The target was YLR179C, an uncharacterized protein from Saccharomyces cerevisiae. Its binding site consisted mostly of loops, including the C-terminal tail, along with a few strand residues.

Target sequence: MSSAIVAKLNKEDIIKDTVKDLAFEILGELSVSYVDSDDIKLGNPMPMEATQAAPTIKFTPFDKSQLSAEDKLALLMTDPDAPSRTEHKWSEVCHYIITDIPVEYGPGGDIAISGKGVVRNNYIGPGPPKNSGYHRYVFFLCKQPKGADSSTFTKVENIISWGYGTPGAGAYDYIKENNLQLVGANYYMVENTTVDFNYDM

The starting design, an 83-residue minibinder: VKIKDMSEEQKRELLKEVINAVKENMPDDEETKKNFKELGIGDDDDVDEIEFSPEQVQSQLKYFAKMHSYIFDLTFRAFAARQ

Predicted starting complex, target first:
């Protein structure tokens, strides 16, 4: 189960580019789904217009004993490909942060991720520049350190480079700085070949 | 979300966020430095303390949307998500 997920993450260099040297163990399946769309299947393309409202996110552990009732979870969403896959001067872009997600199982044995916890950064749907190619939109689920005061977690006030001021900084730095334990991942890809963004000034 | 439907206060706050994002992410951009100089904005000025006229807000939002389109778009999306 976990080895197949890791192999798919490596297909588009998710491990190399965003996880880097973090120690991690995938403990379950991170499900991401949008209205009128199939669930995200580790690296599938998605129409940009389908990803603009916040998705439903759930986590199904392979083994419930790997999470305790005292654990809190954090969800991160990042785009490592800003402005493109080959140019990362604005990378990574922070798209979503939820902390303090309780380990509470629904009828299907899954944990509700979206709609729970504390939203630290509101969802920002994918908006890749026109003709910049496919961007990867990566979701990480993490276990918070036991007893951690999440009010001390890094505040991400600038979404470009997650506010660290160094091109390429992002989810890796947030996970490492806040002692989070990566336990789930998923991703999809979006390109924009048609839309010129218009703000109707 | 459309900029024309935002209040004048929201537009002013958006402009300040865009200016700060451009300053932070393009510190050596000469065209931007020239534009800031024409507005009377020095390198060390606290943009949050500056009062922009409605005409300045409109013209500068148009300028940044054109000249720094991706930084503008990211900043706008983040701003809109907090509204």
């Amino acid at each position: 189960m976990s080895s197949a997920i890791v192999a798919k993450l490596n297909k588009e260099d998710i491990i190399k580019d965003t996880v880097k040297d973090l120690a991690f163990e995938i403990l379950g399946e991170l499900s991401v789904s949008y209205v009128d769309s199939d669930d995200i299947k580790l690296g599938n393309p998605m129409p940009m217009e389908a990803t603009q409202a916040a998705p439903t996110i759930k986590f199904t552990p392979f083994d419930k004993s790997q999470l305790s009732a005292e654990d809190k979870l954090a969800l991160l969403m990042t785009d490592p490909d800003a402005p493109s896959r080959t140019e990362h001067k604005w990378s990574e872009v922070c798209h979503y942060i939820i902390t303090d997600i309780p380990v509470e199982y629904g009828p299907g044995g899954d944990i509700a991720i979206s709609g729970k916890g504390v939203v630290r950064n509101n969802y920002i749907g994918p908006g890749p520049p026109k003709n910049s190619g496919y961007h990867r939109y990566v979701f990480f689920l993490c276990k918070q350190p036991k007893g951690a005061d999440s009010s001390t977690f890094t505040k991400v006030e600038n979404i470009i480079s997650w506010g660290y001021g160094t091109p390429g900084a992002g989810a890796y730095d947030y996970i490492k700085e806040n002692n989070l334990q990566l336990v789930g991942a998923n991703y999809y890809m979006v390109e924009n070949t048609t839309v010129d963004f218009n703000y109707d000034m | 979300v459309k900029i024309k439907d935002m209040s004048e206060e929201q537009k002013r706050e958006l402009l300040k966020e865009v200016i700060n994002a451009v300053k932070e992410n393009m510190p050596d951009d000469e065209e931007t430095k020239k534009n800031f100089k024409e507005l009377g904005i020095g390198d060390d000025d606290d943009v949050d303390e500056i009062e922009f006229s409605p005409e300045q807000v409109q013209s500068q939002l148009k300028y940044f949307a054109k000249m720094h389109s991706y930084i503008f778009d990211l900043t706008f999306r983040a701003f809109a998500a907090r509204q």

All the structures and effects described here were predicted by a model, and none was tested in the lab. Each candidate was compared with the baseline, meaning the best design up to that point, and every mutation was in the binder.

The first candidate was L74F. Leu74, in the binder's fourth helix, sat against the target's Val93, Ile159 and Ile160. The mutant ranked far worse, and the model could no longer place it on the target with confidence. That left no new contacts to inspect, but a rigid aromatic ring was probably too bulky for an aliphatic patch that accommodated leucine.

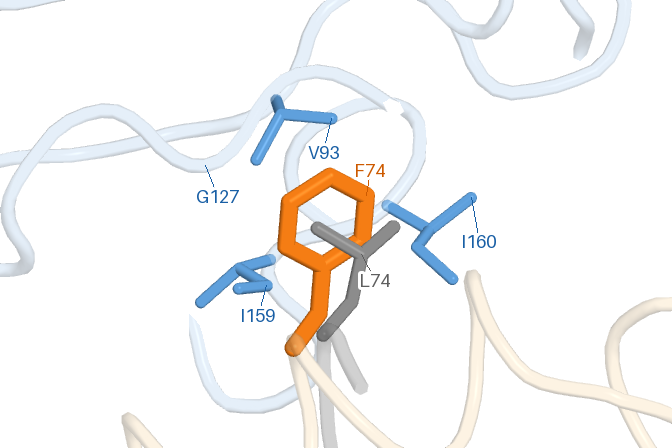
L74F, with the old side chain in gray, the new one in orange, and target residues Val93, Gly127, Ile159 and Ile160 in blue. Throughout, dashed lines are the polar contacts of just the one model drawn; only those that persist from model to model count as bonds in the text.

R82N changed an arginine near the end of the same helix that only grazed the target's Asn122. Predicted binding was essentially unchanged, so Arg82 stayed. The asparagine formed a hydrogen bond to Asn122, but elsewhere the binder's Asn25 and Met26 came away from target Trp90. A hydrogen bond at the edge of an interface often adds little, since water can satisfy the same groups.

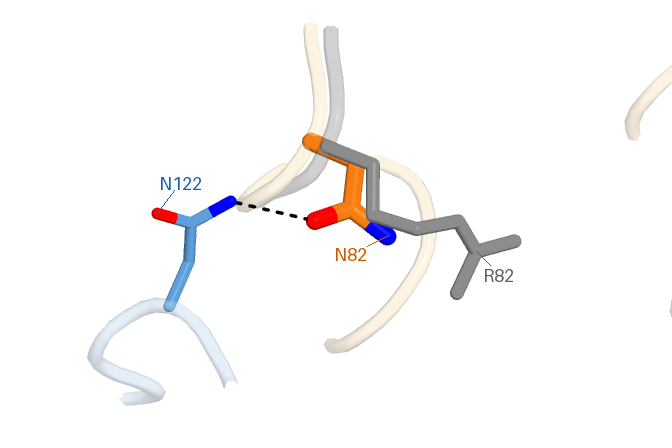
R82N beside the target's Asn122.

A78S added a hydroxyl to a helix 4 alanine that rested on target Ile159. It ranked about level with the baseline and was not kept. Serine touched the same isoleucine, which suggested that either small side chain fitted and that the hydroxyl had little to offer there.

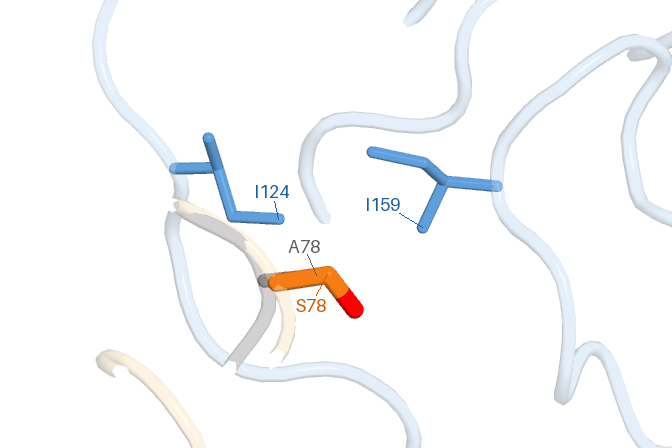
A78S with target residues Ile124 and Ile159.

Y70N replaced a helix 4 tyrosine that lay against the target's Ala82, Pro83, Trp90 and Pro129. The prediction hardly moved, and the tyrosine was retained. Of those partners, asparagine reached only Trp90, so the contacts did not explain why losing the ring cost so little.

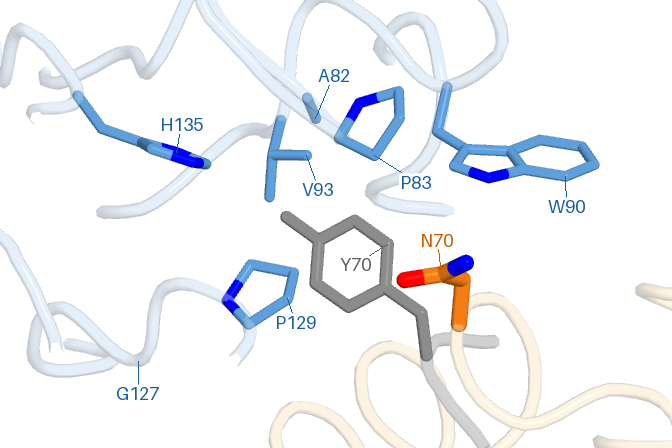
Y70N among target residues including Ala82, Pro83, Trp90 and Pro129.

D73N removed the charge from Asp73 in helix 4, which contacted Phe197 and Tyr199 in the target's tail and hydrogen-bonded to the latter. The modelled interaction was about as strong as before, leaving the baseline in place. Asparagine preserved the hydrogen bond and the Phe197 contact, so the negative charge itself seemed dispensable.

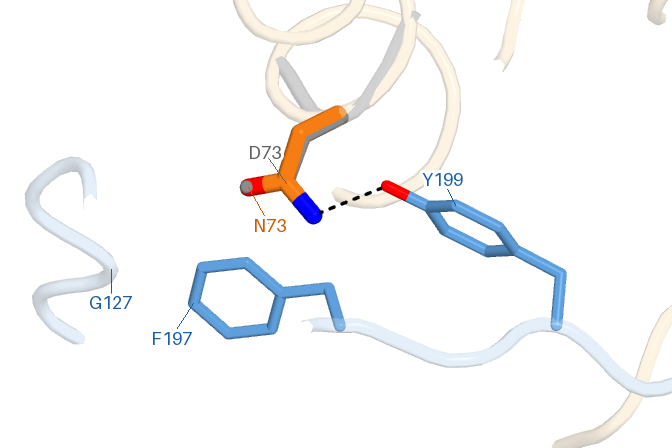
D73N with the target's Gly127, Phe197 and Tyr199.

M26E fell in the loop after the binder's first helix, where methionine leaned on target Trp90. This candidate came out ahead in the prediction and became the baseline. Glutamate still touched Trp90 and added a salt bridge to the target's neighboring Lys89. Its methylene groups probably stood in for methionine against the indole ring while the carboxylate complemented the nearby positive charge.

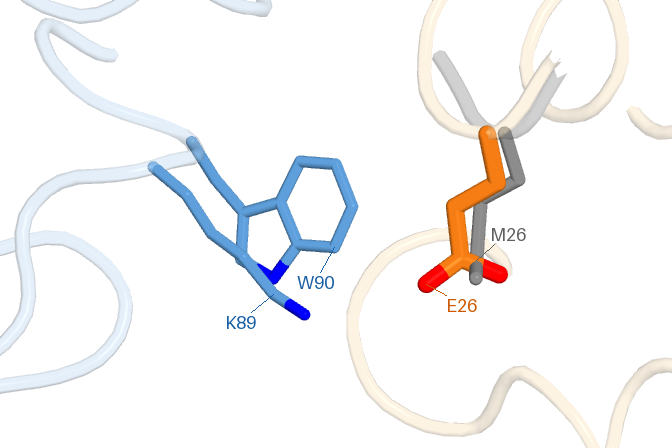
M26E next to target Lys89 and Trp90.

On that background, A65L enlarged a helix 3 alanine that touched target Tyr199. It made no real difference to the ranking and was dropped. Leucine reached the target's Met201 as well as Tyr199, and binder Leu61 also met Met201. Extra nonpolar contact with a terminal, possibly mobile residue may simply have been worth little.

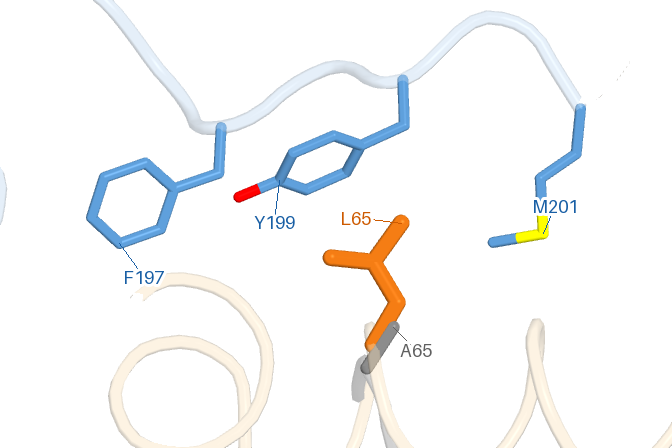
A65L with the target's Phe197, Tyr199 and Met201.

Y70I returned to the tyrosine nestled among target Ala82, Pro83, Trp90 and Pro129. Predicted binding was reduced. Isoleucine held on to Trp90 and Pro129 only, and binder Arg77 lost its hydrogen bond to target Gln52. Loss of the ring could not be the whole reason, because asparagine had been tolerated on the earlier baseline. The β-branched shape of isoleucine may have fitted awkwardly.

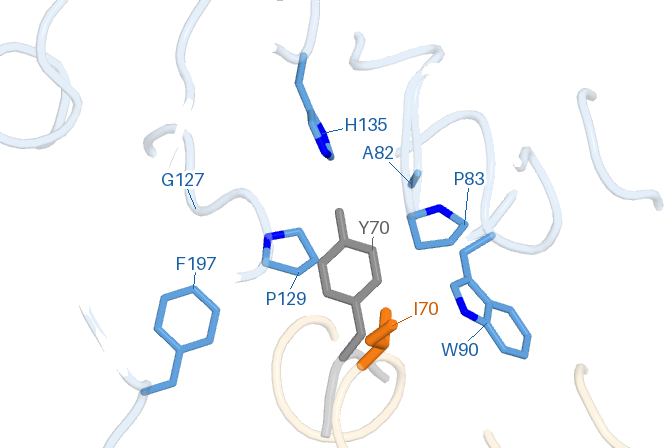
Y70I and nearby target residues, including Ala82, Pro83, Trp90 and Pro129.

R77T shortened Arg77 in helix 4, which lay along target Ile124 and hydrogen-bonded to Gln52 and the backbone of Gly125. The modelled interaction got weaker. Threonine kept the Ile124 contact but made neither hydrogen bond. It also gave up length and positive charge, and this candidate alone could not say which loss mattered.

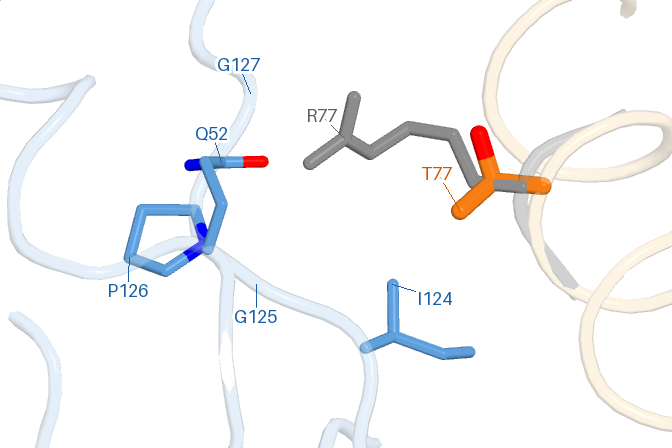
R77T with target residues including Gln52, Ile124 and Gly125.

F72W put a larger ring on helix 4, where Phe72 contacted target Tyr199. It came out behind in the prediction. Tryptophan touched both Tyr199 and Met201, but the binder's Ile3 lost its packing and its backbone hydrogen bond with Tyr199. The indole probably disturbed the pairing between the binder's N-terminus and the target's tail, and a new salt bridge from binder Lys4 to target Asp200 apparently did not compensate.

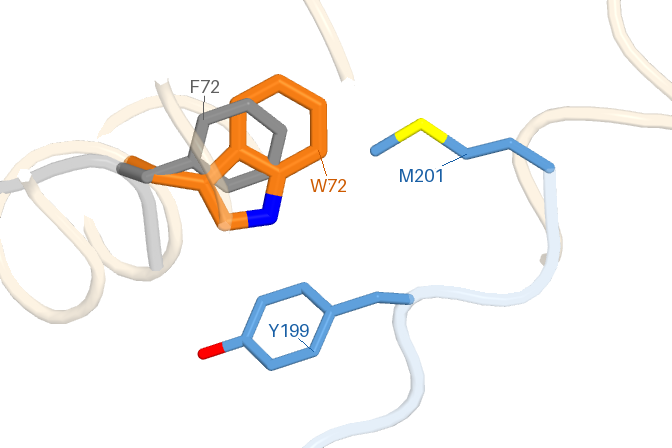
F72W beside target Tyr199 and Met201.

R77K swapped lysine for the arginine that engaged the target's Gln52, Ile124 and Gly125. It ranked slightly better, making M26E+R77K the baseline. Like threonine, lysine contacted Ile124 without either hydrogen bond, so those bonds were unlikely to be what threonine had been missing. A long, positively charged side chain seemed the more plausible requirement, though the contacts did not account for lysine's small edge over arginine.

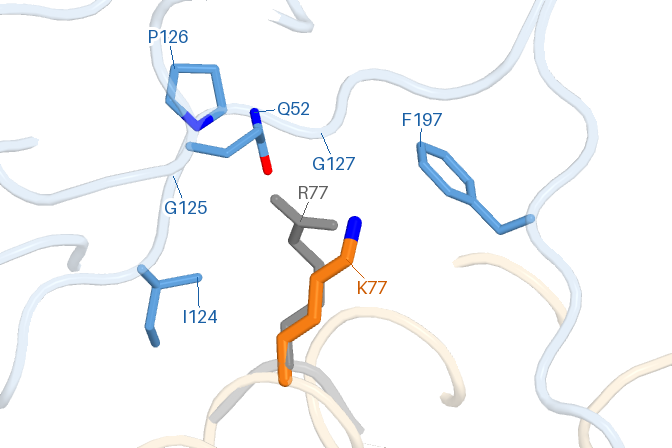
R77K with target residues including Gln52, Ile124, Gly125 and Phe197.

I71Q introduced a polar amide in helix 4, where Ile71 was seated against target Trp90 and Ile160. The mutation was expected to hurt binding. Glutamine only brushed those residues, and the binder's Tyr70 and Ala78 lost contact with target Pro83 and Ile159, respectively. This nonpolar surface most likely needed a hydrophobic partner to cover it.

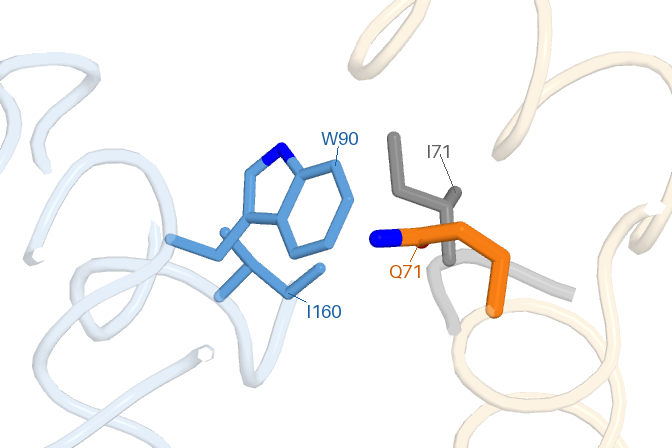
I71Q with the target's Trp90 and Ile160.

E24Y altered a helix 1 glutamate that hydrogen-bonded to target Asn158. The candidate ranked worse. Tyrosine lay against Asn158 and Gly165 and hydrogen-bonded to the target backbone at Gly163 and Gly165, but binder Asn25 and Glu26 both lost touch with Trp90. The local gains may have come at the price of pulling the adjacent binder loop out of position.

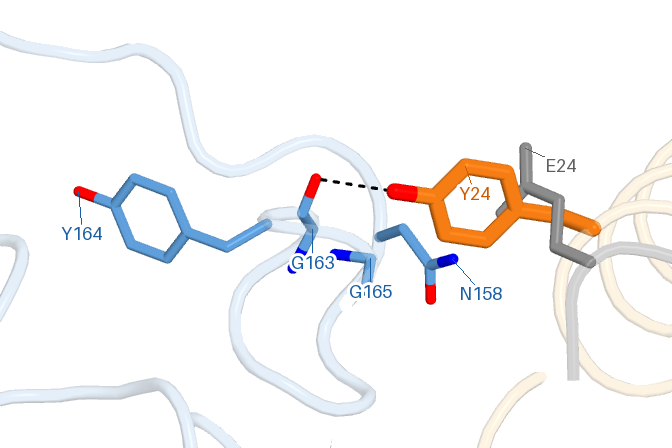
E24Y near target Asn158, Gly163, Tyr164 and Gly165.

E26Y placed an aromatic ring at the loop glutamate, which in this baseline touched target Trp90 but no longer showed the Lys89 salt bridge. Predicted binding fell, so Glu26 stayed. Tyrosine also contacted Trp90, while other contacts shifted, with binder Asn25 leaving target Ile160 and binder Lys77 leaving Ile124. Since methionine, glutamate and tyrosine all reached Trp90, glutamate's advantage plausibly came from its negative charge near Lys89, even without a persistent salt bridge.

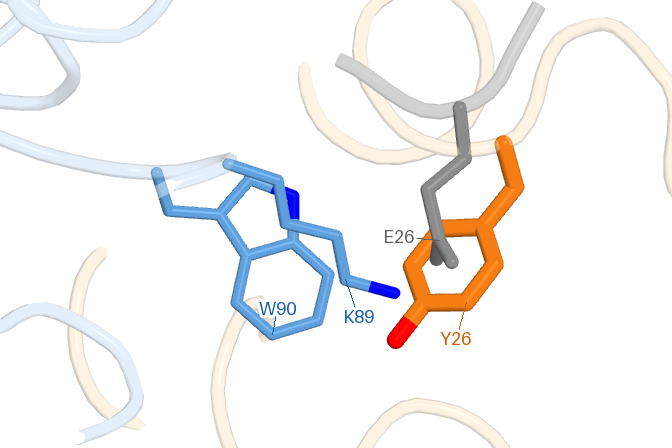
E26Y alongside the target's Lys89 and Trp90.

E24L exchanged the glutamate bonded to target Asn158 for a purely hydrophobic side chain. It came out behind the baseline in the prediction. Leucine contacted Asn158, Gly163 and Gly165 but could not make the hydrogen bond. As with tyrosine, binder Asn25 and Glu26 parted from Trp90, again suggesting that settling against those target glycines cost more than it returned.

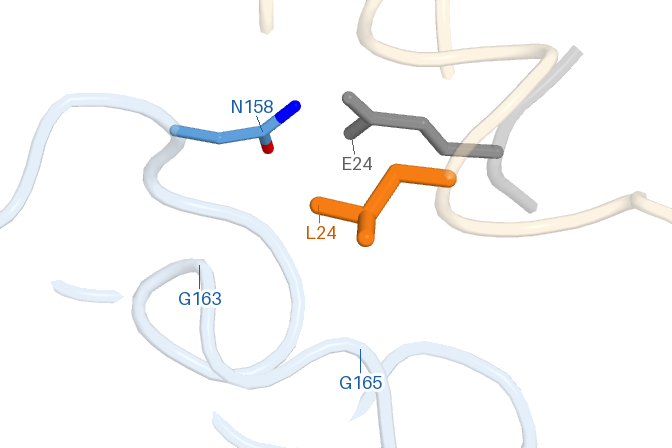
E24L with target Asn158, Gly163 and Gly165.

E24R reversed the charge of that same glutamate, the hydrogen-bond partner of target Asn158. The modelled interaction got stronger, and the mutation was kept. Arginine both hydrogen-bonded to Asn158 and rested against it, with no contacts lost elsewhere. Its long, flexible chain and polar tip probably let it add packing without disturbing the neighboring loop, and the change of charge may also have contributed.

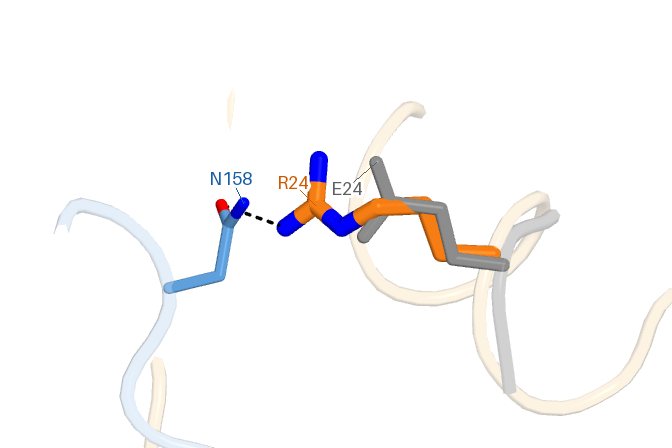
E24R beside the target's Asn158.

The best design overall was therefore E24R+M26E+R77K, which ranked far better than the start and had a confidently predicted interface.

Its sequence: VKIKDMSEEQKRELLKEVINAVKRNEPDDEETKKNFKELGIGDDDDVDEIEFSPEQVQSQLKYFAKMHSYIFDLTFKAFAARQ

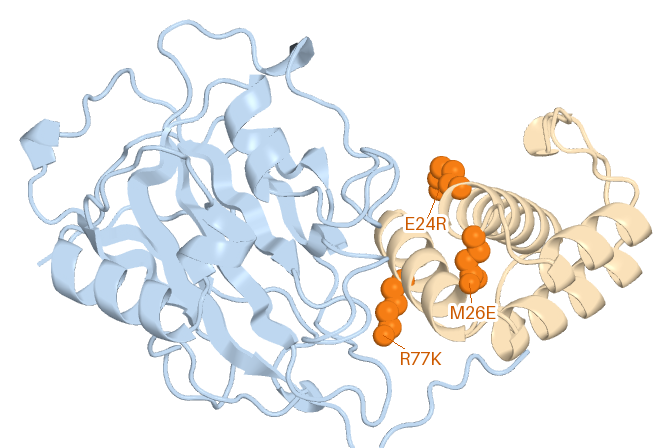
The whole final complex, with the target in pale blue, the binder in pale orange and the E24R+M26E+R77K side chains as orange spheres.

Taken together, the predictions favored a binder whose fourth helix laid aliphatic side chains, Ile71 and Leu74, on the target surface formed by Trp90, Val93, Ile159 and Ile160. They also favored holding the target's tail, with binder Phe72 against Tyr199 and the backbone of binder Ile3 and Lys4 paired with Tyr199 and Asp200. The gains came from charged residues around that core: glutamate at binder position 26 near target Lys89, arginine at 24 against Asn158 and, by a slight margin, lysine at 77 along Ile124. Binder positions 65, 73, 78 and 82 each tolerated the one substitution tried, without benefit.

What the predictions disfavored was extra bulk at binder position 72 and especially 74, a polar residue at 71, isoleucine at 70, a short neutral side chain at 77, tyrosine at 26, and tyrosine or leucine at 24. Several of those mutations made new contacts of their own while loosening others, so the modelled results favored additions that left the existing hold on the target's Trp90 and tail intact.